Designing an antibody against a bacterial helix-turn-helix protein

The target is a bacterial helix-turn-helix protein, or possibly one domain of a larger one. Its site spans several helices and the loops between them. The binder is an antibody Fv, the paired heavy-chain and light-chain variable domains.

Target sequence: MDKKEKIKQDFGSHLQKLRVSKDLSIRKLASRSNLEYSQVQRIEQGKVNITLSTIHALAEGLEISTAELFTY

Starting design: VH: QVQLVQSGAEVKKPGSSVKVSCKASGYTFTDYAIHWVRQAPGQGLEWMGVIDLIDDEIDYNQRFKGRVTITADESTSTAYMELSSLRSEDTAVYYCAREDPSSRALDYWGQGTLVTVSS VL: DIVMTQTPLSLSVTPGQPASISCRSSRSVLSIQGNTLLHWYLQKPGQSPQLLIYKVSNRFIGVPDRFSGSGSGTDFTLKISRVEAEDVGVYYCSQNLHEPITFGQGTKLEIK

Folding the sequences together gives this model.
């Protein structure tokens, strides 16, 4: 498996687990993050190399630190 | 040709429930989301909730305080909205509408279902 | 909840004349992806709403080019360059970046 693809897949899986643990739908997390829900879908599927601004948006929507977002 | 055909008008008593159906045709049902929007007589549009059939996720407008249940049957390409504990102010036309993921707009709407709540 | 405020709420227009409807959102409806999720619908008398304009300025299929949308930030405008009798109805702006999805109060367009 390509290293870049694994990084995206591992983050996507972790994001999904965090979101579900907080009882949030994809649409609800997107709404709280000022993101489009299709972007959250693609991130969780491991299809996106996300930007720094998106990382901060997700952390804000989940109400966690950016450090916690990468603890996996 | 995309079509959303809703069930017929209903007259209900306060405290009862109503379930409105929305049968979709002319597109791949599971590639889109279905929203429910209502309109009281002479009033504007109020969003009730959404079922996203891509991931089977459902979100509700909190104003309905758990009185709304949205479901779908993929085998019949039909979405349903059930509103419980009906009150007179729930008298409205109830619409289903399809969200196109590219435009993000409600591009096709059902014909509407009048629900009248009276004693 | 994002409040969508339309002005005017009622508009009476001589056929062939232009019409303009304003919509203001209480907060930005611009996504981090750069899309402004602001849409316009028309509800003709006795009918369901129909999509006219999506994402500020894009005409939906079959919508005549006399309809145009513009705006940025929190201020948006729907224009009809030459009003026709078939344009009668109630116009709604809407945002769907944030839940709950919200609509303006509606602008009733009539022919005088």
């Amino acid at each position: 498996m390509d290293k870049k693809e694994k990084i995206k897949q591992d983050f996507g899986s972790h994001l999904q687990k965090l979101r579900v643990s907080k009882d949030l739908s994809i649409r609800k997390l997107a709404s709280r993050s000022n993101l489009e829900y299709s972007q959250v879908q693609r991130i969780e599927q491991g299809k996106v190399n996300i930007t720094l601004s998106t990382i901060h948006a997700l952390a804000e929507g989940l109400e966690i630190s950016t450090a916690e977002l990468f603890t996996y | 040709q995309v079509q959303l055909v809703q069930s017929g008008a209903e007259v209900k008593k306060p405290g009862s429930s109503v379930k409105v159906s929305c049968k979709a045709s002319g597109y791949t049902f599971t590639d889109y989301a279905i929203h429910w929007v209502r309109q009281a007589p002479g009033q504007g549009l109020e969003w009730m909730g959404v079922i996203d059939l891509i991931d089977d996720e459902i979100d509700y407008n909190q104003r309905f305080k758990g009185r709304v249940t949205i479901t779908a049957d993929e085998s019949t390409s039909t979405a349903y909205m059930e509103l419980s504990s009906l009150r007179s102010e729930d008298t409205a036309v109830y619409y289903c509408a399809r969200e196109d993921p590219s435009s993000r707009a409600l591009d096709y709407w059902g014909q509407g279902t009048l629900v009248t709540v009276s004693s | 909840d994002i409040v969508m405020t339309q002005t005017p709420l009622s508009l009476s227009v001589t056929p062939g004349q232009p019409a303009s409807i304003s919509c203001r959102s209480s907060r930005s409806v611009l996504s981090i992806q750069g899309n402004t999720l602001l849409h316009w619908y028309l509800q003709k008398p006795g009918q369901s709403p129909q999509l006219l304009i999506y994402k500020v300025s894009n005409r939906f299929i079959g919508v005549p080019d006399r309809f145009s949308g513009s705006g940025s930030g929190t201020d948006f405008t729907l224009k009809i360059s030459r009003v026709e009798a078939e344009d009668v109805g109630v116009y709604y702006c809407s945002q769907n970046l944030h839940e709950p999805i919200t609509f303006g109060q509606g602008t009733k367009l009539e022919i005088k």

Numbering is sequential along each chain, without a standard antibody scheme. All structures and all gains, losses and ties in binding are computational estimates, not measurements.

At the start, the heavy chain faces target Arg19, Ser25, Ile26, Arg27 and Tyr37. The light chain covers target Lys28, Ser31, the loop from Asn34 to Glu36, and Gln39. Each mutant is made from the best design so far and compared with it.

The predicted effect of light-chain I32L on binding is favorable. In CDR-L1, Ile32 packs against target Asn34 and Leu35 and makes a backbone-to-backbone hydrogen bond with Asn34. Leucine keeps that bond and the Leu35 contact, and trades the Asn34 packing for target Ser53. Both side chains are hydrophobic and equal in size, so shape is the likely reason: leucine branches farther from the backbone. This mutant becomes the best design so far.

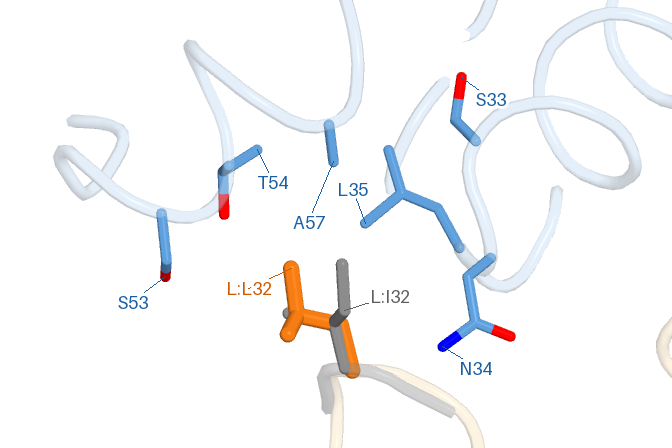
Light-chain I32L near target Asn34, Leu35 and Ser53, with the old side chain gray, the new one orange and target residues blue. The close-ups each come from a single predicted structure, whose polar contacts are dashed; a bond that most other predictions lack is treated as absent in the text.

In complex with the target, the heavy-chain E99L/light-chain L37I mutant is predicted to lose a great deal of affinity. Glu99, in CDR-H3, forms a salt bridge with target Arg27 and a hydrogen bond with Tyr37. Leucine can make neither and finds no lasting contact. In CDR-L1, Ile37 rests against target Glu36, which Leu37 only grazes. Losing the carboxylate is the more plausible cause, though the substitutions are not separated. Neither is kept.

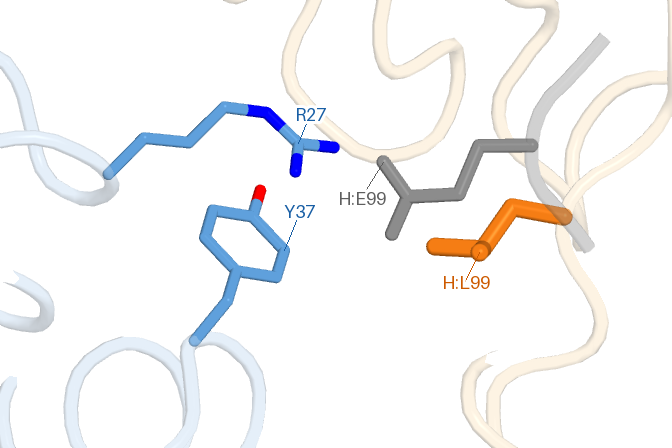
Heavy-chain E99L with target Arg27 and Tyr37.

With heavy-chain R104Q/light-chain E99I, the binder is expected to rank above the best design so far. Arg104, in CDR-H3, pairs with target Glu36 and lies against Tyr37, but its positive charge is close to Arg27. Neutral glutamine gives up both the salt bridge and the repulsion, and hydrogen-bonds to the Tyr37 backbone. In CDR-L3, Ile99 preserves the backbone hydrogen bond to target Ser31 and packs against Arg27 and Lys28, whose long carbon stems can suit a hydrophobic neighbor. Nearby, heavy-chain Asp55 gains a hydrogen bond to target Tyr37 as heavy-chain Glu99 loses its own. Either substitution may supply the gain, and both are carried forward.

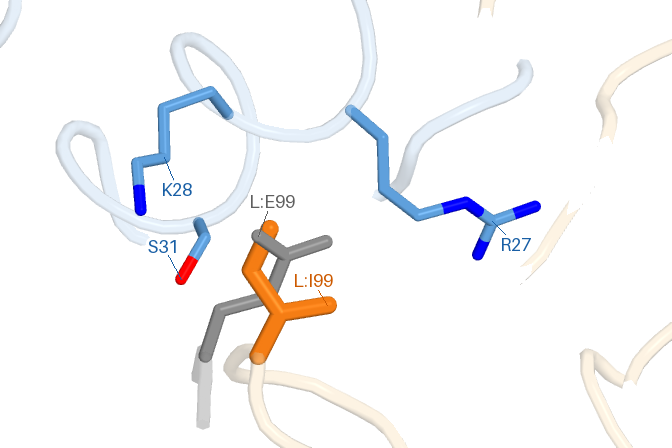
Light-chain E99I with target Arg27, Lys28 and Ser31.

The computed effect of heavy-chain Q104E on binding is roughly nil. Glutamate loses the hydrogen bond to the target Tyr37 backbone and settles against Glu36, another negative charge. These contacts look less favorable and do not explain the tie. Gln104 stays.

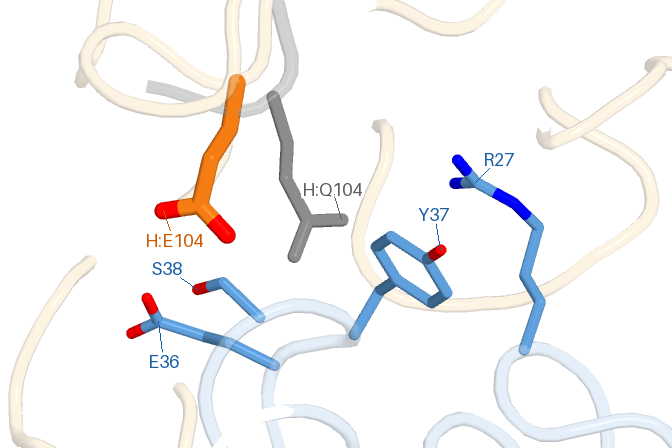
Heavy-chain Q104E with target Arg27, Glu36 and Tyr37.

The mutant combining heavy-chain I54Y with light-chain L37K/N96R/L97I is predicted to reduce affinity severely. Beforehand, Ile54 in CDR-H2 brushes target Gln41, Leu37 lies against Glu36, and in CDR-L3 Asn96 skims Arg27 while Leu97 packs against Asn34. The mutant cannot be placed reliably on the target, so its contacts are unknown. Arg96 might be repelled by Arg27, but no single substitution can be blamed. All are discarded.

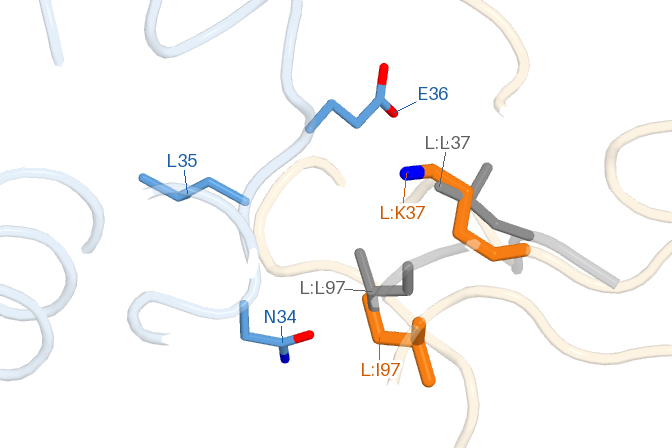
Light-chain L97I and L37K with target Asn34, Leu35 and Glu36.

With heavy-chain D59Y, the binder is predicted to fall below the best design so far. Asp59, in CDR-H2, hydrogen-bonds to target Ser25, whereas tyrosine leans on Lys28 instead. The ring's packing apparently does not repay the loss of a short polar side chain suited to the serine hydroxyl. Asp59 stays.

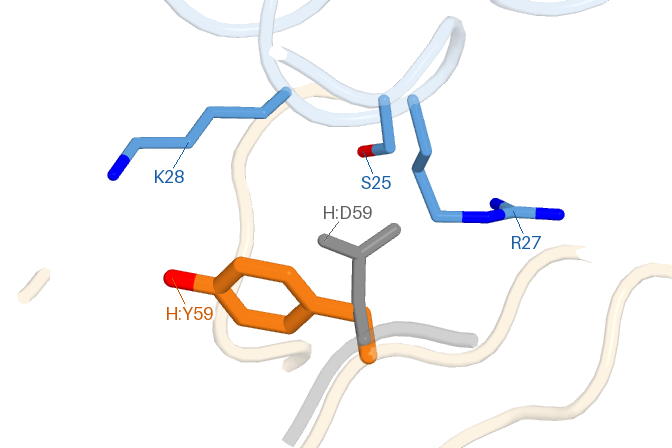
Heavy-chain D59Y with target Ser25, Arg27 and Lys28.

For heavy-chain D52G, the modelled effect on binding is about neutral. Asp52, in CDR-H2, forms a salt bridge with target Arg27 and packs against Tyr37, while glycine keeps only a faint touch on Tyr37. Light-chain His98 gains a hydrogen bond to target Ser31, and light-chain Leu32 loses contact with Thr54. This salt bridge seems dispensable, perhaps because heavy-chain Glu99 remains available to Arg27. With nothing gained, Asp52 is retained.

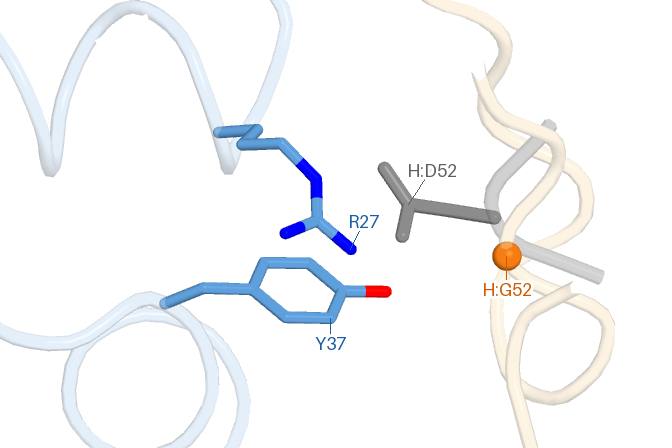
Heavy-chain D52G with target Arg27 and Tyr37.

In the complex, heavy-chain E57W/light-chain I99R is predicted to be strongly affinity-reducing. Glu57, in CDR-H2, makes a salt bridge with target Arg19, packs against Ser25 and Ile26, and hydrogen-bonds to the Ile26 backbone. Tryptophan is bulky and uncharged, while arginine at light-chain 99 would bring positive charge toward target Arg27 and Lys28. No trustworthy binding arrangement emerges, so both explanations remain conjecture. The pair is dropped.

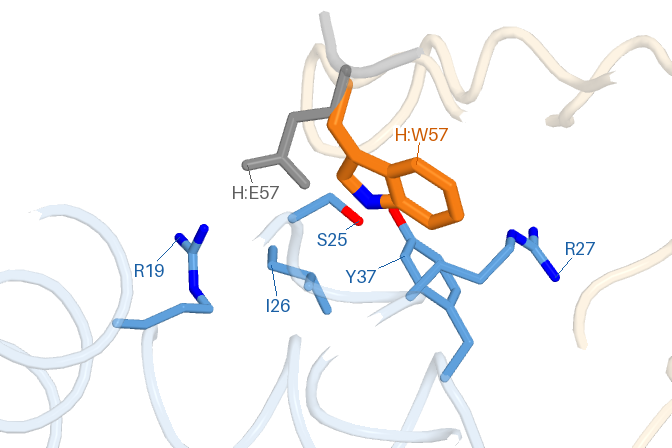
Heavy-chain E57W, laid onto the earlier design's pose, with target Arg19, Ser25 and Ile26.

With light-chain S31I, the binder is expected to rank below the best design so far. This CDR-L1 serine hydrogen-bonds to target Glu36. Isoleucine packs against Asn34 and Glu36 but has no hydroxyl to offer. Light-chain Gln33 also lets go of Glu36 and Gln39 and bonds to Thr54 instead. A larger side chain seems to disturb the loop, and a new salt bridge from light-chain Lys55 to Glu36 does not rescue it. Ser31 stays.

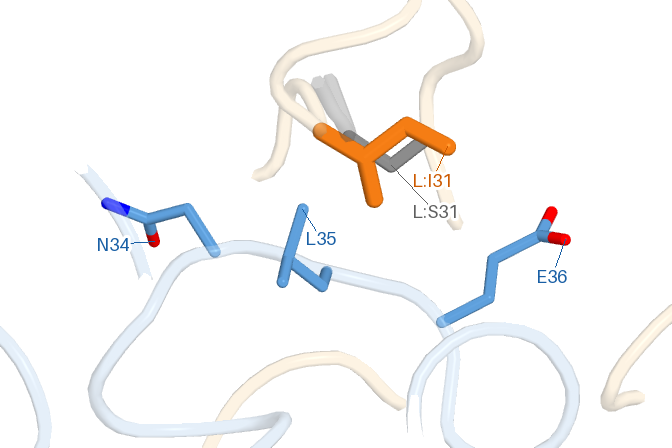
Light-chain S31I with target Asn34, Leu35 and Glu36.

The predicted effect of light-chain S31N/L37T on binding is very unfavorable. Asparagine still hydrogen-bonds to target Glu36 and now packs against Asn34, but the smaller Thr37 scarcely reaches Glu36. Light-chain Lys55 again pairs with Glu36, while light-chain Leu32 leaves target Ser53 and Thr54 and light-chain Asn35 loses its Glu36 packing. Keeping the hydrogen bond is evidently not enough, although either substitution could be loosening the loop. Neither is adopted.

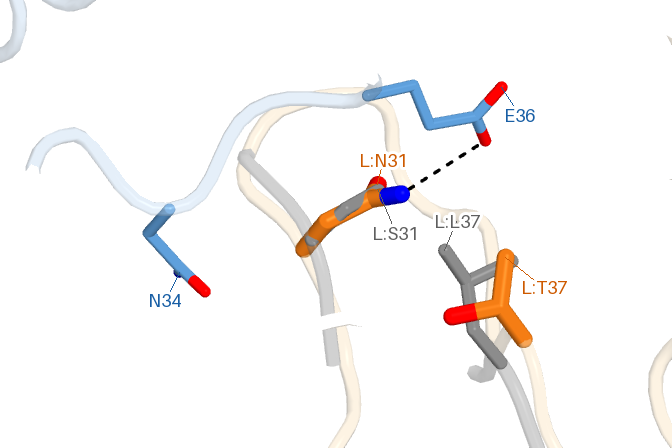
Light-chain S31N/L37T with target Asn34 and Glu36.

For the binder on its target, light-chain L37R is computed to be an affinity-reducing change. Arginine might seem a natural partner for target Glu36, yet it forms no salt bridge and hardly meets the residue that leucine packs against. Heavy-chain Gln104 shifts its hydrogen bond from Tyr37 to Glu36, and light-chain Leu97 loses target Asn34. Packing appears more useful here than an opposite charge that fails to pair. The substitution is not kept.

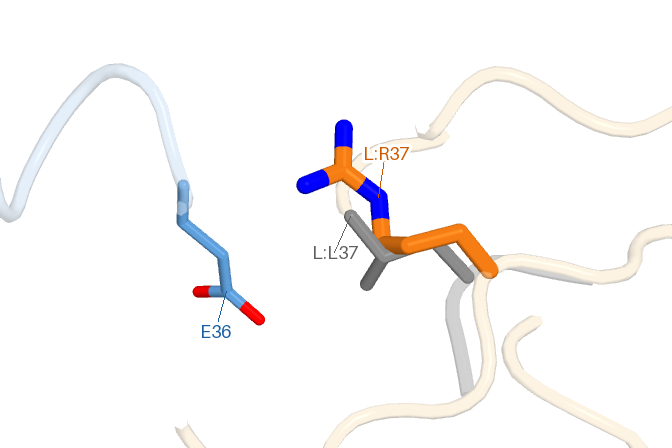
Light-chain L37R with target Glu36.

With heavy-chain V50S/I54R/D59N and light-chain L97F, the binder is predicted to rank far below the best design so far. Some local contacts look attractive: Arg54 packs against target Tyr37 and hydrogen-bonds to Gln41, Asn59 keeps the bond to Ser25, and Phe97 covers Leu35 as well as Asn34. However, Ser50 largely gives up valine's packing against Arg27, and the salt bridges from heavy-chain Asp52 to Arg27 and Glu57 to Arg19 disappear. Making CDR-H2 less negative beside these arginines may contribute, though the cause is not isolated. The set is discarded.

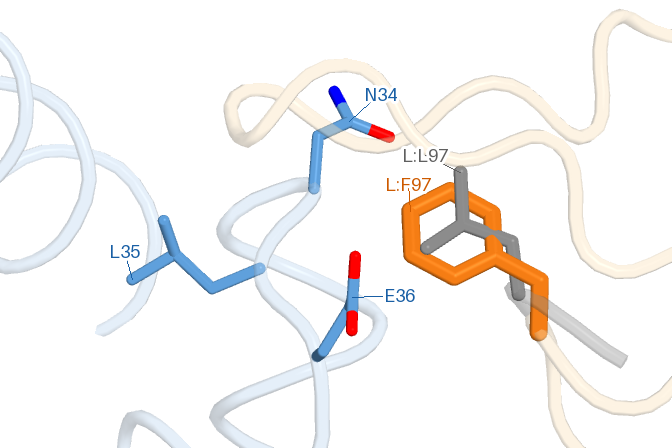
Light-chain L97F with target Asn34, Leu35 and Glu36.

The computed effect of heavy-chain A33K/light-chain Q33E on binding is strongly unfavorable. In CDR-H1, a small alanine at the edge of target Arg27 becomes a lysine that packs against Tyr37 but puts positive charge beside that arginine. In CDR-L1, glutamate keeps glutamine's hydrogen bond to the target Glu36 backbone but puts negative charge beside its carboxylate. Repulsion at either place could account for the loss. Neither substitution goes forward.

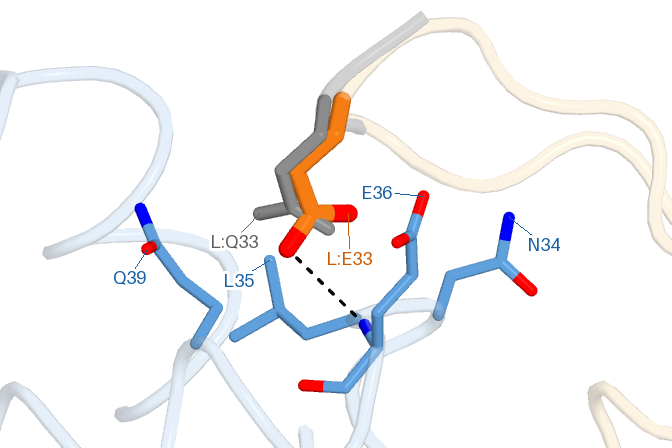
Light-chain Q33E with target Leu35, Glu36 and Gln39.

The mutant joining heavy-chain L53F/D55L/D56N with light-chain L37F is predicted to enhance affinity. In CDR-H2, Asp55 touches target Ile26 and hydrogen-bonds to Tyr37 and Gln41, whereas leucine packs against all of them, plausibly suiting the nonpolar faces of Ile26 and Tyr37. Heavy-chain Glu99 regains its hydrogen bond to Tyr37 and the Ile54 backbone bonds to Gln41, although Gln104 loses its Tyr37 backbone bond. Light-chain Phe37 maintains the packing against Glu36. Heavy-chain positions 53 and 56 have no lasting target contact before or after. Credit cannot be divided, and the whole set becomes the best design so far.

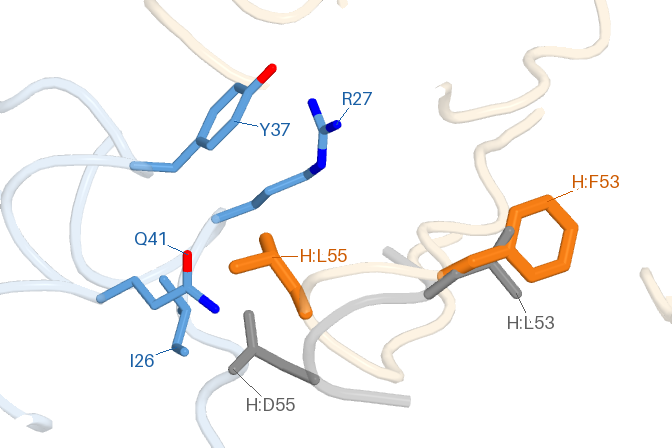
Heavy-chain D55L and L53F with target Ile26, Tyr37 and Gln41.

With heavy-chain Q104M and light-chain Q33I/N96W/I99Y, the binder is expected to rank below the best design so far. Met104 lies against target Tyr37 much as glutamine does. Ile33 still packs against Glu36 and Gln39 but cannot hydrogen-bond to the Glu36 backbone, and Trp96 finds no stable partner. Tyr99 gains a hydrogen bond to Arg27 but leaves Lys28, and heavy-chain Ile54 loses its bond to Gln41. The lost polar contacts may outweigh the new ones. These substitutions are dropped.

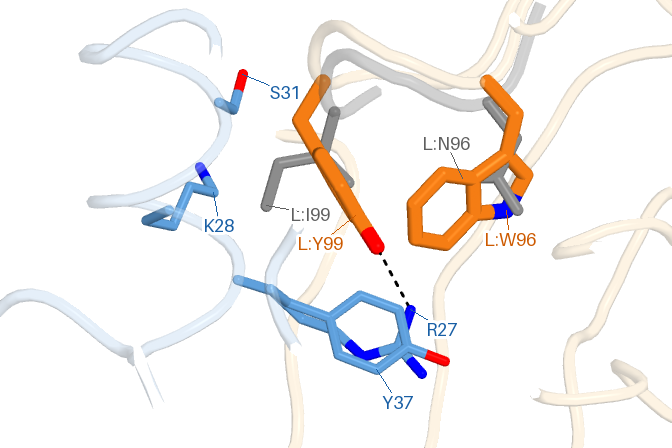
Light-chain I99Y and N96W with target Arg27, Lys28 and Ser31.

The best design overall carries heavy-chain L53F/D55L/D56N/R104Q and light-chain I32L/L37F/E99I. It is predicted to bind far better than the starting design, with a confidently modelled interface.

Final design: VH: QVQLVQSGAEVKKPGSSVKVSCKASGYTFTDYAIHWVRQAPGQGLEWMGVIDFILNEIDYNQRFKGRVTITADESTSTAYMELSSLRSEDTAVYYCAREDPSSQALDYWGQGTLVTVSS VL: DIVMTQTPLSLSVTPGQPASISCRSSRSVLSLQGNTFLHWYLQKPGQSPQLLIYKVSNRFIGVPDRFSGSGSGTDFTLKISRVEAEDVGVYYCSQNLHIPITFGQGTKLEIK

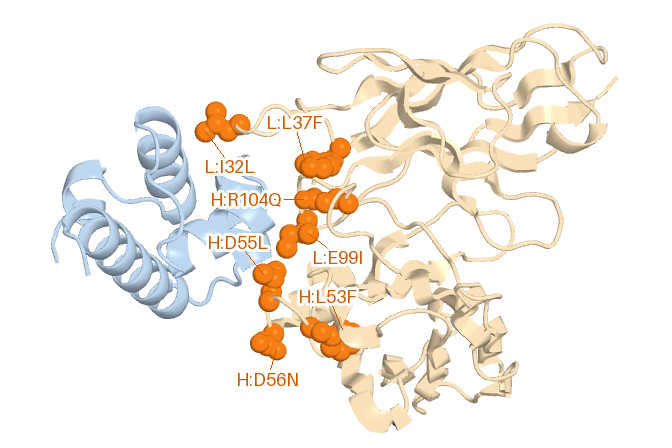
The final complex, with the target pale blue, the binder pale orange and side chains that differ from the start as orange spheres.

What does this target want? The predictions favor acidic heavy-chain residues facing its arginines, Glu57 for Arg19 and Glu99 for Arg27, though neither is tested alone. They favor short, polar heavy-chain Asp59 at target Ser25, while heavy-chain Asp52 appears less important. Around target Glu36 they favor neutral hydrogen-bonding groups: a small serine at light-chain 31, with Gln33 and Asn35 alongside.

Hydrophobic side chains complete the favored interface. Light-chain Leu32 against target Leu35 and Ser53 has the most direct support. Heavy-chain Leu55 over target Ile26 and Tyr37, light-chain Ile99 along Arg27 and Lys28, and light-chain Phe37 against Glu36 are supported only in combination, as is replacing heavy-chain Arg104 with glutamine.

The predictions argue against enlarging light-chain Ser31, placing a ring at heavy-chain 59, or putting arginine at light-chain 37. Less directly, they warn against adding positive charge near target Arg27 or negative charge at light-chain 33, and against giving up established polar contacts merely for more bulk.